Refining a minibinder against Snodgrassella TsaE

An aspartate on a helix of the target sat in the middle of this binding site, with an arginine from one binder helix and a threonine from another resting against it. The target was TsaE from Snodgrassella, a protein of tRNA threonylcarbamoyladenosine biosynthesis, and the binder was a helical design of 85 residues. Nothing was measured here: all structures and outcomes were computed predictions.

Target sequence: MPASKIREFFLAGENNTLQLSKRFAQHISSPLIIWLEGDLGAGKTTFTRGLLNALGYNGAVKSPTYNIVETYSFNGFNLNHFDLYRFQSPEEWLDAGLDELITADSINLIEWPQLGGDLAPPADIILNITISSSGRTVQINAVTAHGINILNKIIE

Starting binder: MRRRQLRARIEHIIKKIKDRAQGRPLTPEEEEIIAEIREIAEAAEYETPEELLERLREVARRYPEFRELIEKTIETIEFLAEMMR

That aspartate was D99. From binder helix 1, R9 formed a salt bridge with it, while R4 and Q5 met target D118, H12 met target L94, and K16 paired with target E100. From binder helix 4, T76 touched D99, and F79, L80, M83 and M84 covered a largely nonpolar patch that included target P31, I33, I102 and P122. Every change below was made in the binder, on the running best of the moment.

The first variant changed L to F at position 80, in helix 4. In the model, this appeared to leave the binder better at binding the target. Leucine had reached only target I102, whereas phenylalanine also lay against P121 and P122. Aromatic rings pack well on prolines, which probably helped. Elsewhere, binder K15 gained a salt bridge with target D95, and binder M84 reached target M1. This variant became the running best.

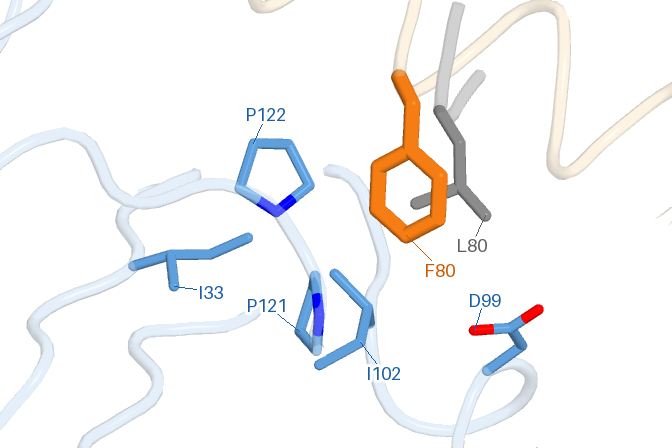
L to F at position 80 near target I102, P121 and P122, with the old side chain gray, the new one orange and target residues blue. Only one of the repeated predictions is pictured each time, with dashes for its possible hydrogen bonds; the text counts only contacts that most of the models share.

The next variant combined I to V at position 33 with M to L at position 84. The predicted consequence for complex formation was little or no difference. Binder position 33, in helix 2, had no lasting target contact with either residue. At the end of helix 4, the shorter leucine kept target P122 but gave up M1 and T144, while binder R9 settled against target L119. Neither change was kept.

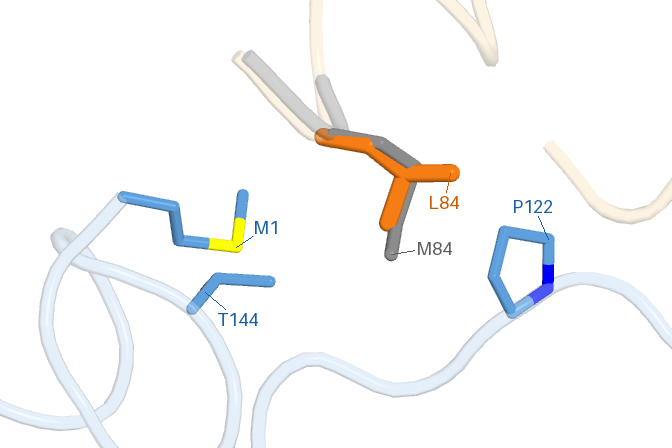
M to L at position 84, with target M1, P122 and T144.

Then came R to Y at position 4 with K to R at position 72. From the prediction, I'd call the pair neutral for binding. Tyrosine traded a salt bridge with target D118 for packing on D118 and L119 and a hydrogen bond to E91. In helix 4, arginine turned a glancing contact with target E100 into a salt bridge, but binder K15 lost its own with D95. Gains and losses may have cancelled, and the running best stood.

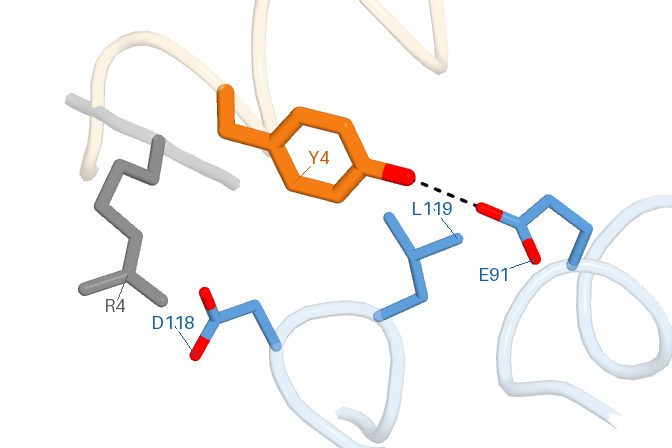
R to Y at position 4, with target E91, D118 and L119.

Bearing I to V at position 33 alone, the binder was predicted to bind with about the same strength. Removing a methyl group from a side chain that did not engage the target created no new contact, and the change was set aside.

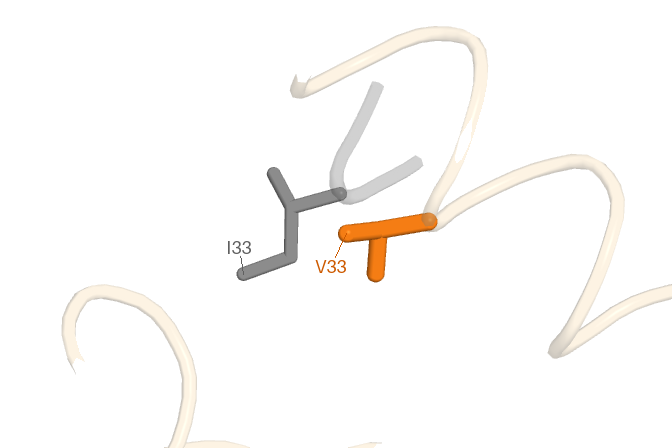
I to V at binder position 33, with no target residue near enough to draw.

Another variant carried Q to Y at position 5 and F to H at position 80. Computationally, it bound far less favorably than the running best, and no reliable complex emerged. Glutamine had hydrogen-bonded to the backbone of target D118 and A120, an arrangement a bulky tyrosine might not reproduce. Histidine put a smaller, polar ring where phenylalanine had covered target I102, P121 and P122. Either could have been responsible, and both were discarded.

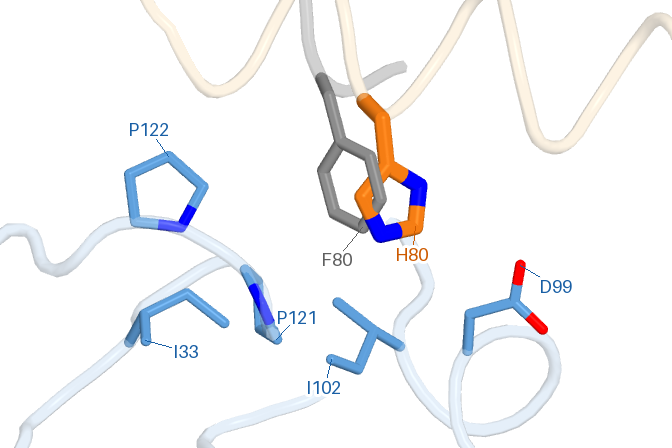
F to H at position 80, with target I33, D99, I102, P121 and P122.

R to K at position 9, together with M to F at position 84, appeared in the model to leave the binder much worse at binding, with no dependable placement on the target. Arginine had packed on target L94, paired with D99 and hydrogen-bonded to the L119 backbone. Lysine keeps the charge but lacks the broad guanidinium group that can serve several partners at once. A rigid phenylalanine might also have fitted poorly by target P122, so the cause stayed open. Neither was kept.

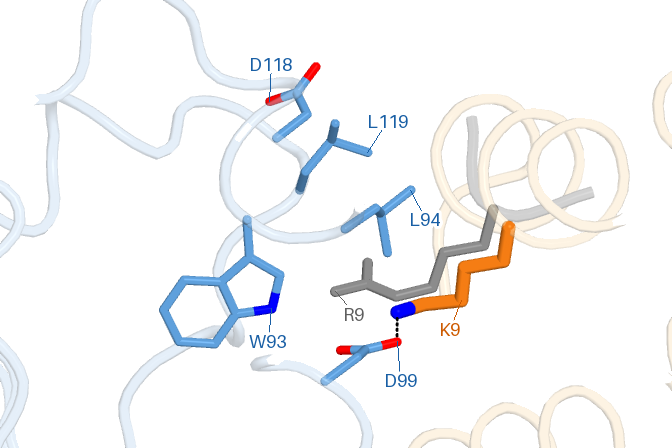
R to K at position 9, with target W93, L94, D99, D118 and L119.

For E to L at position 42, the computed effect on complex formation was negligible. This helix 2 position made no persistent contact with the target, whether charged or nonpolar, and the glutamate stayed.

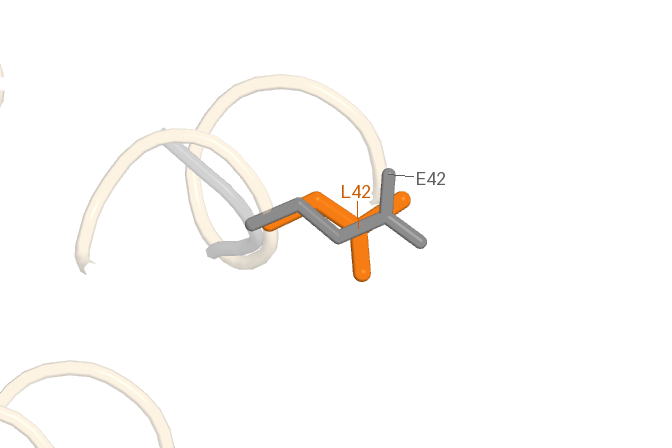
E to L at position 42, with no target residue within drawing range.

I'd also call A to M at position 81 neutral for predicted binding. Although it lay in helix 4 beside F80, neither alanine nor the longer methionine held any contact with the target. The running best was unchanged.

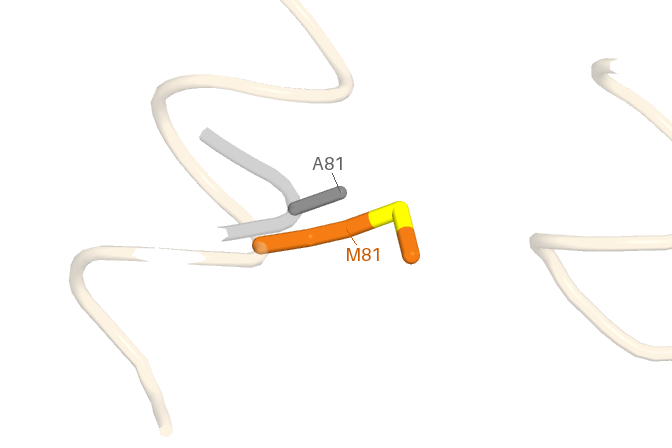
A to M at position 81, with no target residue close by.

Bearing R to D at position 9 and F to L at position 79, the binder was predicted to bind far less strongly, and its position on the target became uncertain. Aspartate replaced the partner of target D99 with a short side chain of the same charge as D99, a plausible source of repulsion. Leucine also reduced the bulk facing target P31, I102, T103 and A104, though this variant could not separate the two effects. It was dropped.

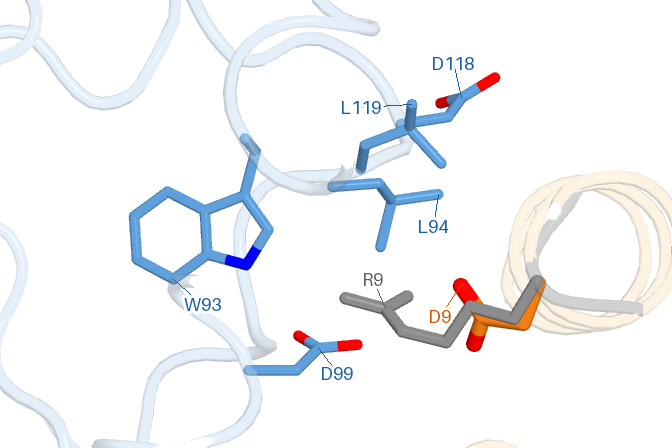
R to D at position 9, laid onto the earlier design's pose, with target W93, L94, D99, D118 and L119.

The following variant paired K to R at position 72 with F to L at position 79. Computationally, it bound favorably compared with the running best. Where lysine had only grazed target E100, arginine packed against it and formed a salt bridge. Leucine kept target P31, I102 and T103, releasing A104, and binder H12 and K15 lost contacts with target D95. The salt bridge is a tempting explanation, but neither change was tested alone. Both were carried forward. Since leucine was tolerated here, the preceding collapse more likely came from aspartate at position 9.

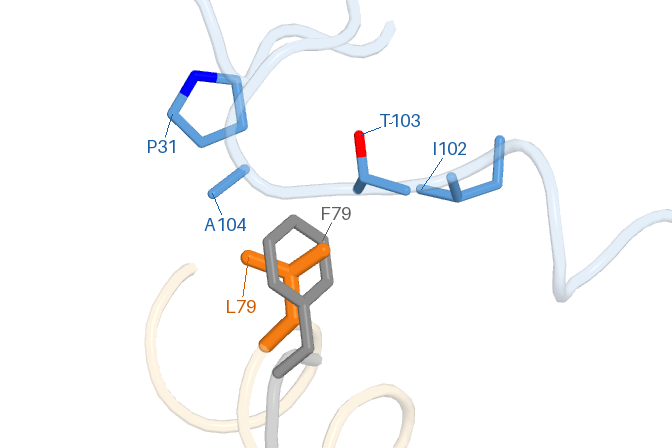
F to L at position 79, with target P31, I102, T103 and A104.

In the model, R to A at position 9 appeared to leave the binder far worse at binding, without a trustworthy complex. Alanine could offer neither the charge for target D99, nor the hydrogen bond to the L119 backbone, nor the long side chain that lay on L94. This single change isolated the arginine's importance, and R9 was retained.

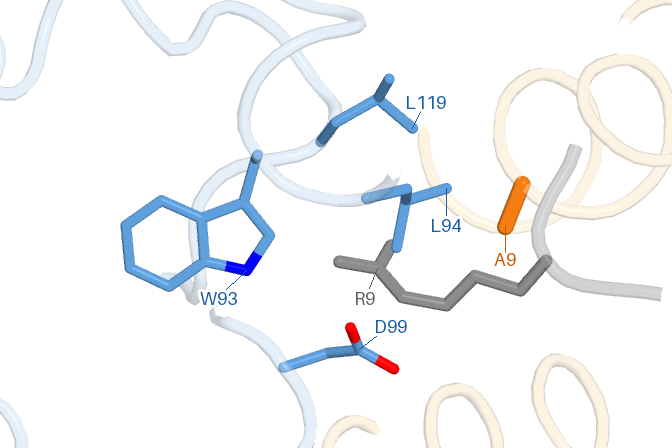
R to A at position 9, with target W93, L94, D99 and L119.

The predicted consequence of H to M at position 12 was a loss in binding. Methionine still packed on target L94 but could not replace histidine's hydrogen bond to that residue's backbone, a likely reason for the decline. Binder A8 gained contact with target L119, while binder R72 and L79 lost packing on E100 and P31 respectively. Histidine stayed.

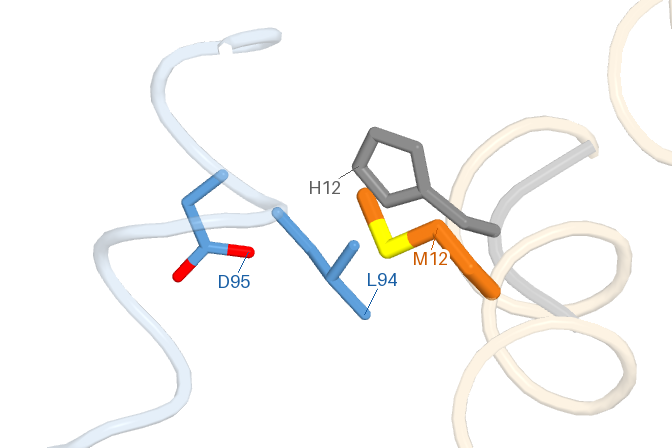
H to M at position 12, with target L94 and D95.

Next, A to M at position 81 was combined with M to L at position 84. On the prediction, I'd call this pair a winner for binding. The contacts did not explain it: position 81 still had no steady partner, and leucine touched target P122 just as methionine had. Each change had appeared in a neutral variant on an earlier running best, so the benefit may have depended on the combination or its surroundings. Both were adopted.

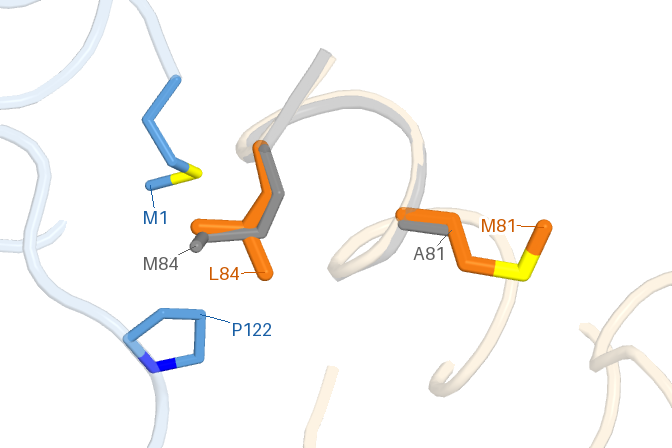
M to L at position 84 and A to M at position 81, with target M1 and P122.

Bearing R to F at position 4 and R to Q at position 9, the binder was expected to bind much less strongly, and no convincing complex formed. The changes removed the charges that had paired with target D118 and D99. Tyrosine at position 4 had been tolerated earlier, whereas every variant lacking R9 had fared badly, so suspicion fell mainly on the glutamine. Neither was kept.

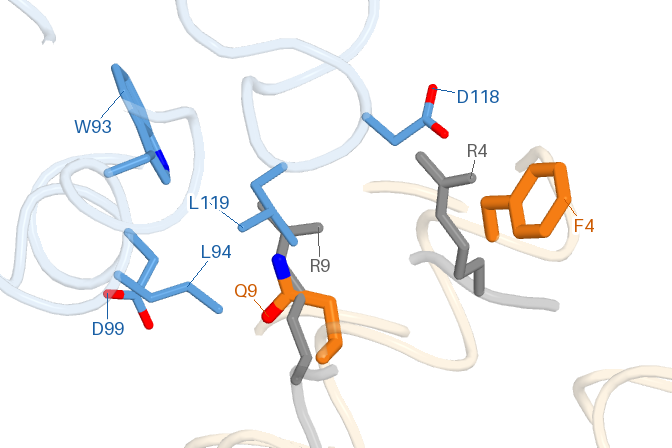
R to Q at position 9 and R to F at position 4, with target W93, L94, D99, D118 and L119.

A further variant had K to Y at position 16 and M to R at position 83. Computationally, it compared very unfavorably with the running best. Tyrosine gave up the salt bridge to target E100 and only brushed L94. Arginine kept methionine's packing on target I33 and P122, and added contact with T144, a hydrogen bond to the P31 backbone and a salt bridge with D124. However, binder R72 lost its hydrogen bond to the E100 backbone, and binder L79 left P31. The weakened hold on E100, or the cost of a charge in a nonpolar patch, may have outweighed the new contacts. The pair was rejected.

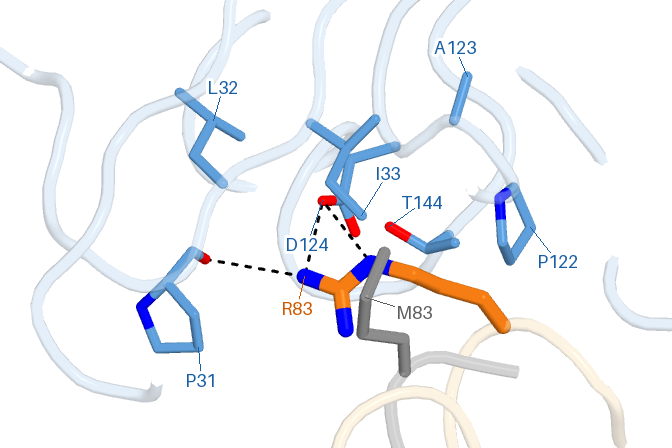
M to R at position 83, with target P31, L32, I33, P122, A123, D124 and T144.

The best design overall carried K to R at position 72, F to L at 79, L to F at 80, A to M at 81 and M to L at 84, all in helix 4. It was predicted to bind far better than the start, with a confidently modelled interface.

Final binder: MRRRQLRARIEHIIKKIKDRAQGRPLTPEEEEIIAEIREIAEAAEYETPEELLERLREVARRYPEFRELIERTIETIELFMEMLR

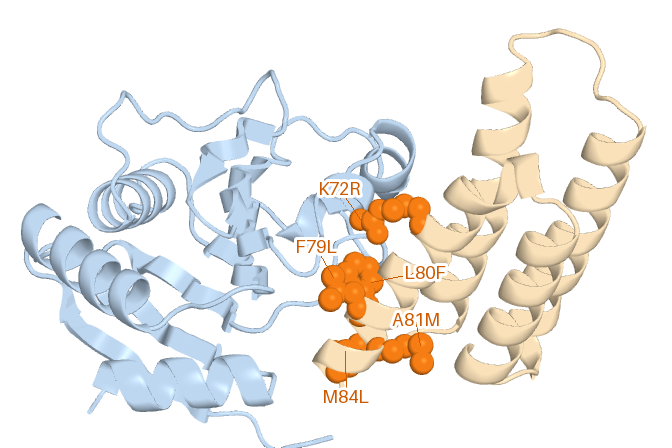
The final complex, with the target pale blue, the binder pale orange and the changed side chains as orange spheres.

For this target, the predictions favored a binder that met its acidic residues with positive charge and its nonpolar patch with hydrophobic side chains. On binder helix 1, the clearest needs were arginine at position 9, linking target D99, L94 and L119, and a side chain at 12, such as histidine, able to hydrogen-bond to the L94 backbone. The best design also kept R4 and Q5 at target D118, and held E100 with K16 and R72. On helix 4, the predictions favored phenylalanine at 80 over target I102, P121 and P122, with leucine at 79 and 84 and methionine at 83 around it. They argued against replacing R9 and, less certainly because those changes came in pairs, against polar residues at 80 or 83 and tyrosine at 5 or 16. Single changes at binder positions that did not touch the target offered no predicted gain.